The target is UDP-GlcNAc:betaGal beta-1,3-N-acetylglucosaminyltransferase-like protein 1.

Target sequence: TTIWTHRVRFLEERVLPHWAAFTIWNAGRQGRRLYRSLMAGTRRKVVAFCDVDENKIRKGFYCHEDSQERPKPRVPILHFRAARPPFVICVKLDLTGGAFEDNLRSLHLQEGRDFLHFS

Starting minibinder sequence: SSEEERRHRARVAAARENFKAAVKMLKSGEFDEQVARPILYMFADVGKDGLPLLEALRRAVERDDSPSGRAIRALTDRLIRRVRQ

Computed backbone of the complex, before any changes:
């Protein structure tokens, strides 16, 4: 959407240039949507997705099937407790019942330095 | 501190979950250098408790003579040496 497009552009122009690499938190639909919405140069900075969902972690990776790159990009899916900041958080907070907030708090990270919210 | 110790054990347990995924990808032929690299660094990041995971993957790719397999072995050997020091 227009709002989504503006938010992605802001992220790429104002925040992500400061990070050489980052992890997208949420290996589901919203995280994959963010990944696909990034410019190619920014996508190369995505070293991993992370999640709590064992089914997504067991799949091992996300493949960007629509990519024109060959081989098609494959991005590993890591358990969030083992993944490295900085994180771009693609979690809809109103849908988690507090579980996401508890998990993020458990990592003892500093907002701005180690993560930012994009949802 | 005991909180740091709990956090470390949780990170090791999380790394073991990704090791299970790596083994599955090895069996399906989907564990190439691109996917392997962040996972191997994650194993090294948990310190000596990650060494069994690194050593197991090293054995699993011992005979993979593809460019990807050689790259994975080289990185794994470097990380094992780093962790052991």
């Amino acid at each position: 959407t227009t709002i989504w497009t503006h938010r992605v552009r802001f992220l790429e122009e104002r925040v992500l240039p400061h990070w050489a690499a980052f992890t997208i938190w949420n290996a589901g639909r919203q995280g994959r949507r963010l990944y696909r919405s990034l410019m190619a140069g920014t996508r190369r900075k995505v070293v991993a997705f992370c999640d709590v969902d064992e089914n997504k972690i067991r799949k091992g990776f996300y493949c960007h099937e629509d990519s024109q790159e060959r081989p098609k990009p494959r991005v590993p899916i890591l358990h969030f407790r083992a993944a490295r900041p900085p994180f771009v958080i693609c979690v809809k907070l109103d849908l988690t019942g507090g579980a996401f907030e508890d998990n993020l708090r458990s990592l003892h990270l500093q907002e701005g330095r180690d993560f930012l919210h994009f949802s | 501190s005991s909180e740091e110790e709990r956090r470390h054990r949780a990170r090791v347990a999380a790394a073991r979950e990704n090791f299970k995924a790596a083994v599955k990808m090895l069996k399906s032929g989907e564990f190439d250098e691109q996917v392997a690299r962040p996972i191997l660094y994650m194993f090294a990041d948990v310190g000596k408790d990650g060494l069994p995971l690194l050593e197991a993957l090293r054995r699993a790719v011992e005979r993979d003579d593809s460019p990807s397999g050689r790259a994975i072995r080289a990185l794994t050997d470097r990380l094992i040496r780093r962790v052991r020091q």

All structures and binding outcomes here are computed predictions, not measurements.

## Trial 1

Problem: The binder's Glu17, on helix 1, lies near the target's similarly charged Glu54, while Ser68, on helix 4, makes no lasting contact. How is predicted binding affected by isoleucine in place of Glu17 and aspartate in place of Ser68?

Solution: Very positively. Ile17 rests against the target's Glu54 and Ile57, Asp68 stays unengaged, and the binder's Ala14 loses contact with target Ala82. Trading repulsion for packing probably helps, though neither mutation is tested alone. This design becomes the parent, the basis for further mutations.

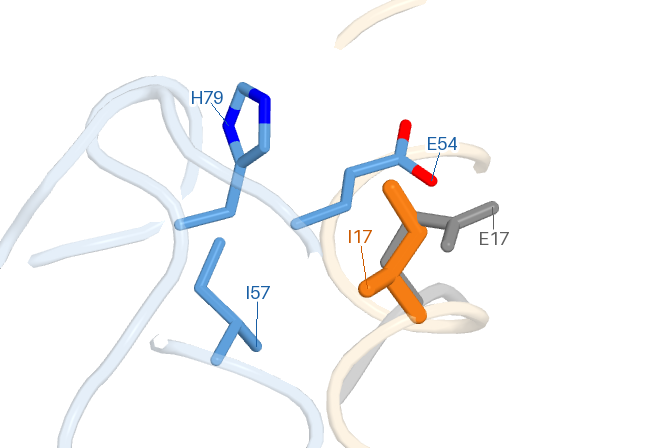
Isoleucine (orange) in place of Glu17 (gray), with target Glu54, Ile57 and His79 (blue). In every panel, a dashed line is a polar contact in that particular model; some don't hold up in repeat predictions, and the text doesn't count them.

## Trial 2

Problem: The binder's Asn18, on helix 1, hydrogen-bonds to the target backbone at Ile77 and His79 and touches Leu78. Its Gln34, on helix 2, leans on target Arg74. Up, down or flat: predicted binding with valine in place of Asn18 and glutamate in place of Gln34?

Solution: Sharply down. No reliable binding arrangement emerges, and either mutation could be responsible.

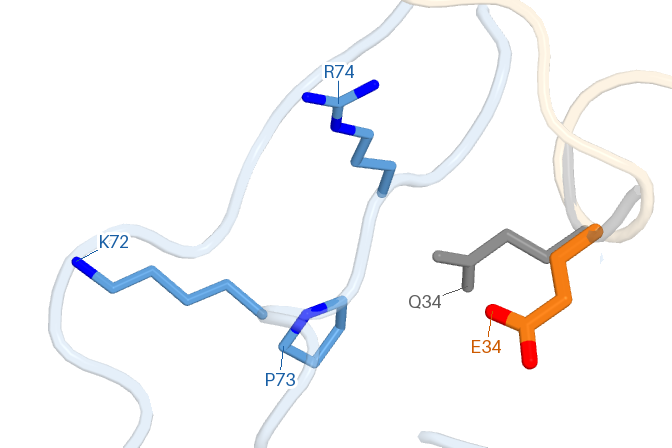
Glutamate in place of Gln34, overlaid on the parent's pose, with target Lys72, Pro73 and Arg74.

## Trial 3

Problem: Val35, on the binder's helix 2, contacts target Arg74. Good or bad for predicted binding: aspartate in place of Val35?

Solution: Very bad. The binder cannot be placed with confidence. Despite the nearby positive charge, stripping water from a carboxylate may cost too much here.

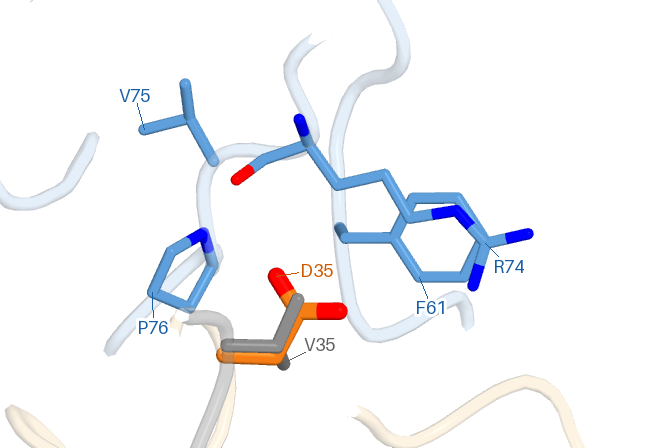
Aspartate in place of Val35, overlaid on the parent's pose, with target Phe61 and Arg74.

## Trial 4

Problem: The binder's Asn18 bonds to the target backbone, while its Asp68 has no steady partner. Do threonine in place of Asn18 and serine in place of Asp68 leave predicted affinity intact?

Solution: No, predicted affinity drops. Thr18 still touches target Leu78 but lacks the backbone bonds, and the binder's Gln34 gains one to target Lys72. Branched threonine may fit poorly, though position 68 could contribute.

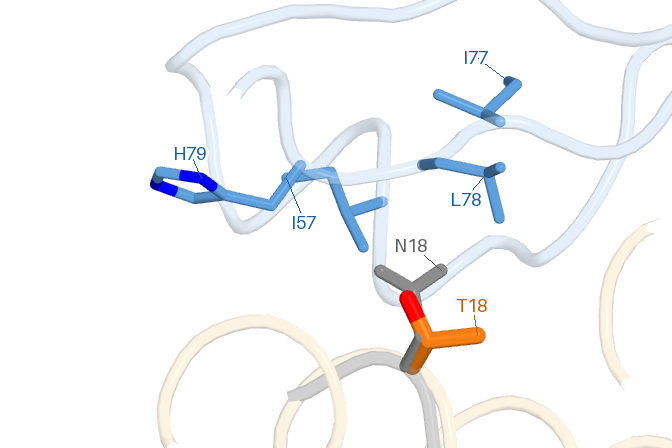
Threonine in place of Asn18, with target Ile77, Leu78 and His79.

## Trial 5

Problem: The parent's Asn18 engages the target strand from Ile77 to His79. Is predicted binding worse or better with serine in place of Asn18?

Solution: Neither; it is about the same, and the parent stays. Ser18 only grazes target Ile57, Ile77 and Leu78, suggesting that the backbone bonds are dispensable if the replacement is small and polar.

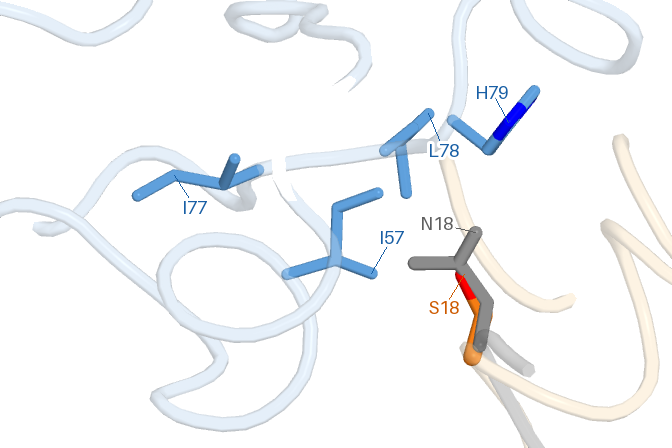
Serine in place of Asn18, with target Ile57, Ile77 and Leu78.

## Trial 6

Problem: Arg11, on the binder's helix 1, just brushes target Arg81 and Ala82. Is the variant with phenylalanine in place of Arg11 predicted to bind more strongly?

Solution: No, it appears to bind far more weakly, and no convincing complex forms. Arginine's faint contacts do not explain so large a loss.

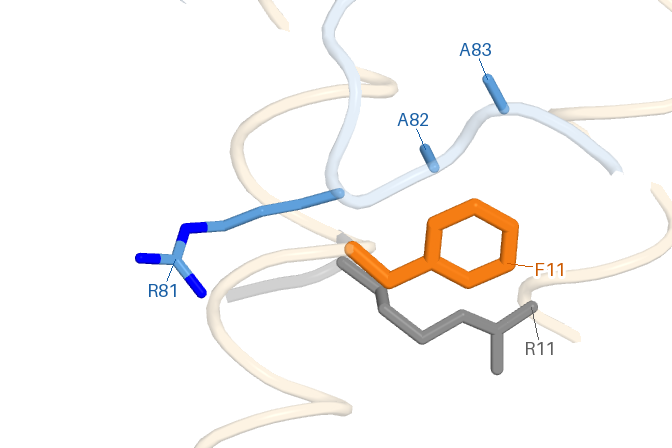
Phenylalanine in place of Arg11, overlaid on the parent's pose, with target Arg81 and Ala82.

## Trial 7

Problem: On the binder's helix 1, Ile17 meets target Glu54 and Ile57, and Lys24 hardly reaches target Arg58. How is predicted binding affected by asparagine in place of Ile17 and tyrosine in place of Lys24?

Solution: Very negatively. The binder's placement becomes uncertain. Lost nonpolar packing at position 17 is a plausible cause, but the tyrosine may also matter.

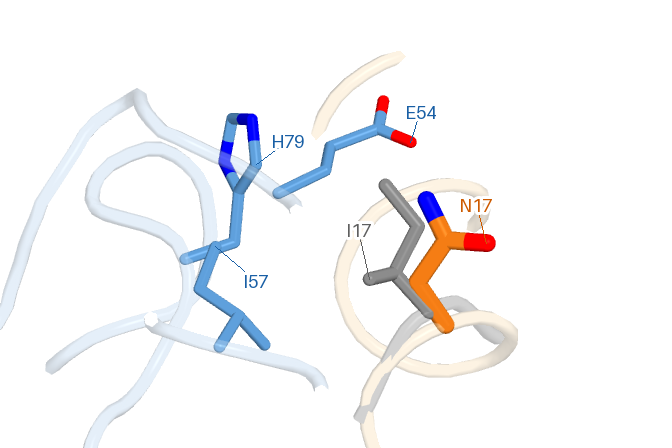
Asparagine in place of Ile17, overlaid on the parent's pose, with target Glu54 and Ile57.

## Trial 8

Problem: The binder's Asn18 sits against target Leu78 and the flanking backbone. Up, down or flat: predicted binding with leucine in place of Asn18?

Solution: Far down. The binder shifts, bringing Leu18 to target Gly60 and Phe61. Its Glu3 and Arg6 reach target Arg81, while its Arg7, Ala14 and Ile17 lose packing with target His108, His79 and Glu54, respectively. A bulky nonpolar group probably cannot settle against the strand's polar edge.

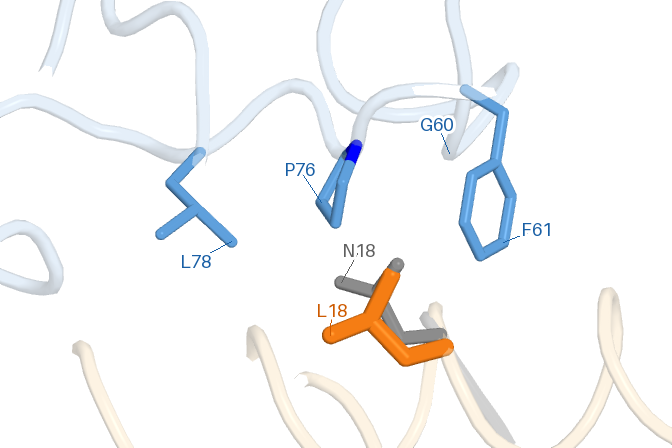
Leucine in place of Asn18, with the parent overlaid on the new pose near target Gly60 and Phe61.

## Trial 9

Problem: The binder's Gln34 lies against target Arg74. Good or bad for predicted binding: glutamate in place of Gln34, on its own?

Solution: Very bad, with no dependable pose. This mutation alone could account for trial 2. Glutamate's side chain cannot donate a hydrogen bond, as glutamine may to the target's Arg74 backbone, a contact seen in the starting design.

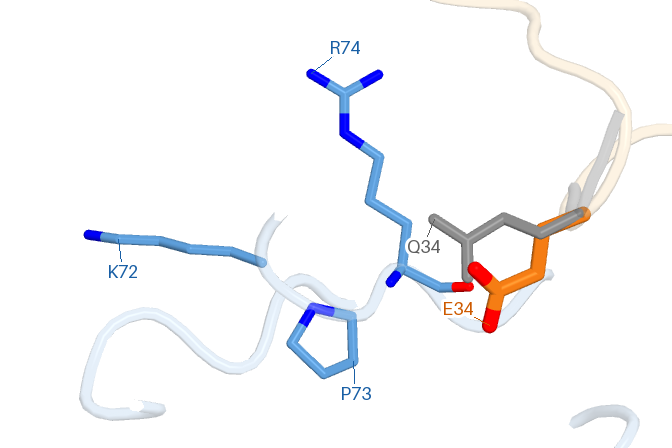
Glutamate in place of Gln34, overlaid on the parent's pose, with target Lys72, Pro73 and Arg74.

## Trial 10

Problem: The binder's Met25, on helix 1, covers target Gly60 and Phe61. Its Asp45, on helix 2, forms a salt bridge with target Arg84. Do leucine in place of Met25 and glutamate in place of Asp45 leave predicted affinity intact?

Solution: No, predicted affinity drops steeply, and no trustworthy complex emerges. Both mutations preserve chemical character, so shape or reach probably matters at one or both sites.

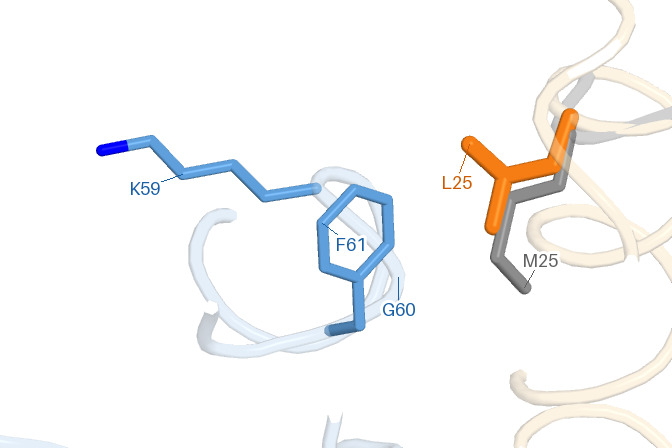
Leucine in place of Met25, overlaid on the parent's pose, with target Gly60 and Phe61.

## Trial 11

Problem: The parent's Met25 rests on target Gly60 and Phe61. Is predicted binding worse or better with glutamate in place of Met25?

Solution: Much worse. The binder finds no clear seat, likely because a carboxylate is a poor partner for an aromatic surface.

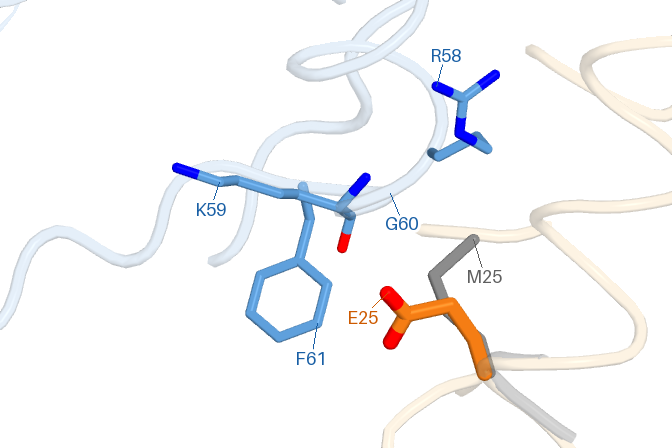
Glutamate in place of Met25, overlaid on the parent's pose, with target Gly60 and Phe61.

## Trial 12

Problem: Ala14, on the binder's helix 1, contacts target His79 and Arg81. Is the variant with valine in place of Ala14 predicted to bind more strongly?

Solution: No, it appears to bind much more weakly and has no reliable pose. There may be too little room for a branched side chain.

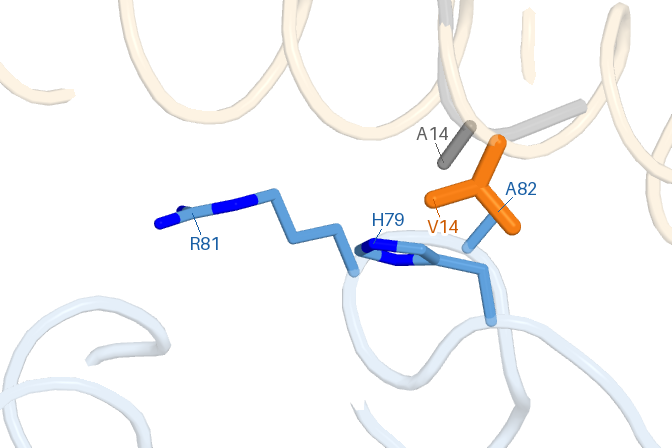
Valine in place of Ala14, overlaid on the parent's pose, with target His79 and Arg81.

## Trial 13

Problem: The binder's Ile17 touches target Glu54 and Ile57. How is predicted binding affected by aspartate in place of Ile17?

Solution: Very negatively, leaving the complex uncertain. Aspartate likely sacrifices packing and restores the repulsion with target Glu54.

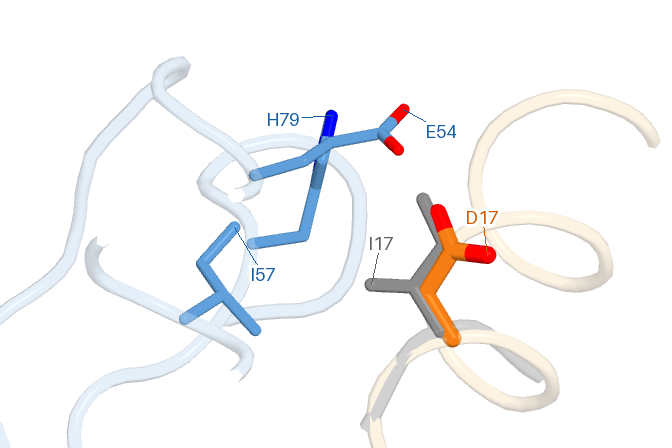
Aspartate in place of Ile17, overlaid on the parent's pose, with target Glu54 and Ile57.

## Trial 14

Problem: Tyr41, on the binder's helix 2, leans on target Arg84. Up, down or flat: predicted binding with asparagine in place of Tyr41?

Solution: Up, and this variant becomes the parent. Asn41 rests against the same arginine, so the contacts do not explain the gain.

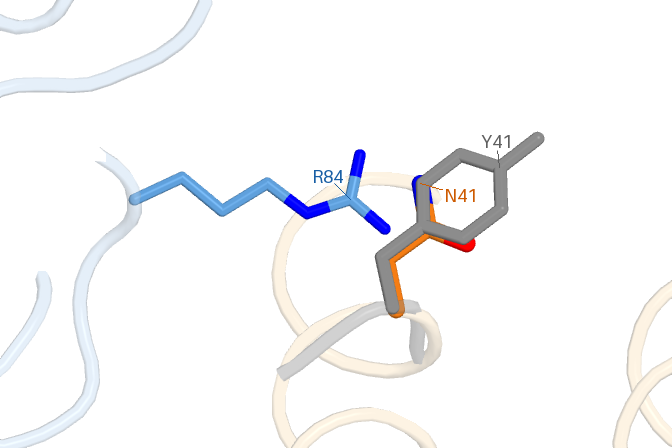
Asparagine in place of Tyr41, with target Arg84.

## Trial 15

Problem: On the binder's helix 2, Pro38 meets target Pro76, and Met42 meets target Leu78 and Ala82. Good or bad for predicted binding: valine in place of Pro38 and tryptophan in place of Met42?

Solution: Very bad. No credible arrangement appears. Tryptophan may crowd this nonpolar patch, but its effect cannot be separated from valine's.

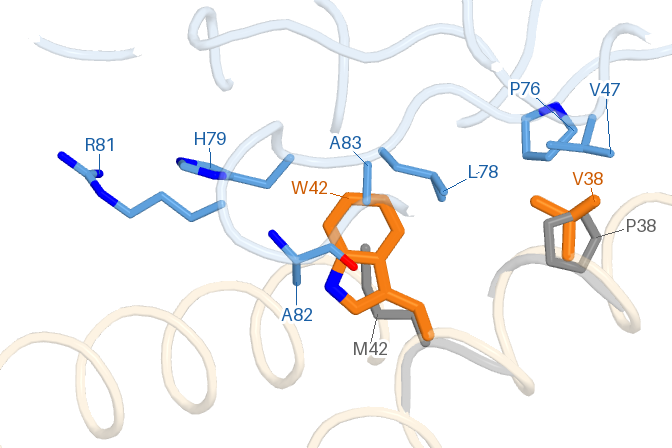
Valine in place of Pro38 and tryptophan in place of Met42, overlaid on the parent's pose, with target Pro76, Leu78 and Ala82.

## Trial 16

Problem: In the current parent, Val35 touches target Phe61 and Arg74, and Asp45 pairs with target Arg84. Do asparagine in place of Val35 and serine in place of Asp45 leave predicted affinity intact?

Solution: No, predicted affinity falls sharply. Asn35 hydrogen-bonds to the target backbone at Lys72 and Arg74, and Ser45 only skims target Arg84. The binder shifts: its Ala10 and Arg11 engage the target's Arg81 to Arg84 loop, while its Arg7 and Ala14 leave target His108 and His79. The new contacts apparently cannot replace the lost packing and salt bridge.

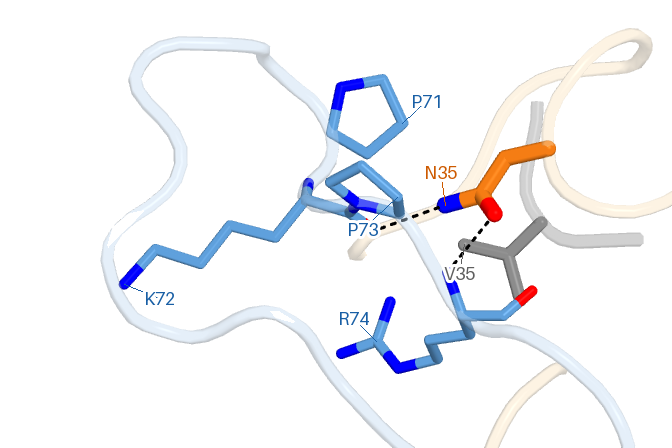
Asparagine in place of Val35, with the parent overlaid on the new pose near target Lys72 and Arg74.

## Trial 17

Problem: The binder's Pro38 and Met42 together cover target Pro76, Leu78 and Ala82. Is predicted binding worse or better with tyrosine in place of Pro38 and valine in place of Met42?

Solution: Much worse. Tyr38 hydrogen-bonds to the target's Thr23 and Arg84 backbone and touches its Val47, Ala48 and Leu78. Val42 keeps methionine's partners and adds target Arg84. Contacts elsewhere rearrange, with losses at the binder's Asn18, Met25 and Glu30, so the pair may disturb the overall fit despite its new interactions.

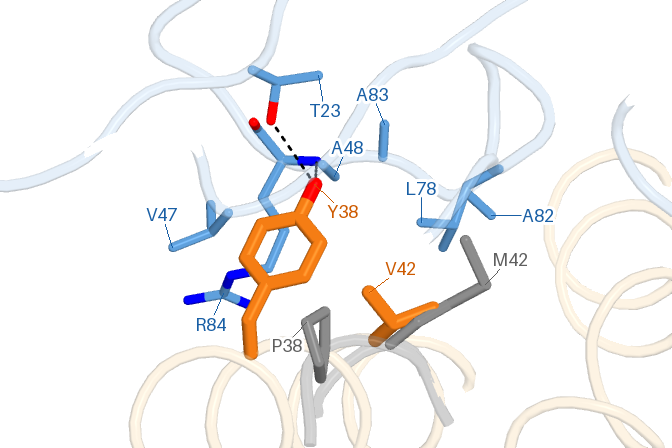
Tyrosine in place of Pro38 and valine in place of Met42, with target Thr23, Leu78 and Arg84.

## Trial 18

Problem: The parent's Ile17 sits against target Glu54 and Ile57. Is the variant with tyrosine in place of Ile17 predicted to bind more strongly?

Solution: No, it appears comparable, and the parent stays. Tyr17 hydrogen-bonds to target Glu54 and lies against it and His79, perhaps offsetting the lost Ile57 contact.

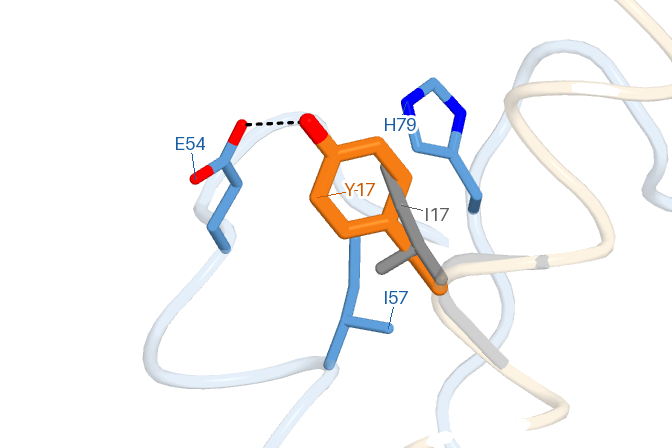
Tyrosine in place of Ile17, with target Glu54, Ile57 and His79.

## What the predictions favor

The best design comes from trial 14. It carries Ile17, Asn41 and Asp68 and is predicted to bind far better than the start.

Final sequence: SSEEERRHRARVAAARINFKAAVKMLKSGEFDEQVARPILNMFADVGKDGLPLLEALRRAVERDDSPDGRAIRALTDRLIRRVRQ

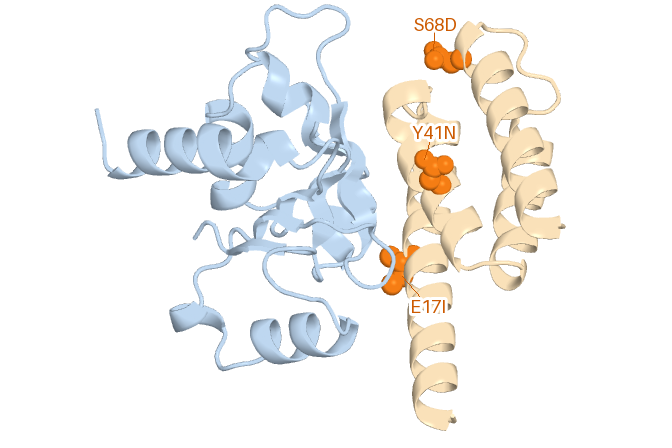
The final complex, with the target pale blue, the binder pale orange and the changed side chains as orange spheres.

On the binder's helix 1, the predictions favor a small alanine at 14, an uncharged packing residue such as isoleucine or tyrosine at 17, a compact polar asparagine or serine at 18, and methionine at 25 against target Phe61.

On helix 2, they favor glutamine at 34 and valine at 35 beside target Arg74, and asparagine over tyrosine at 41. The binder's Pro38 and Met42 cover nonpolar surface and its Asp45 pairs with target Arg84; these seem worth keeping, though they are changed only in paired mutations. The modelled contacts of its Arg7, Ala21, Glu30, Asp32 and Ile39 remain untested.

The predictions argue against acidic residues at binder positions 17, 25, 34 and 35, even with a target arginine nearby, and against phenylalanine at 11, valine at 14 and leucine at 18.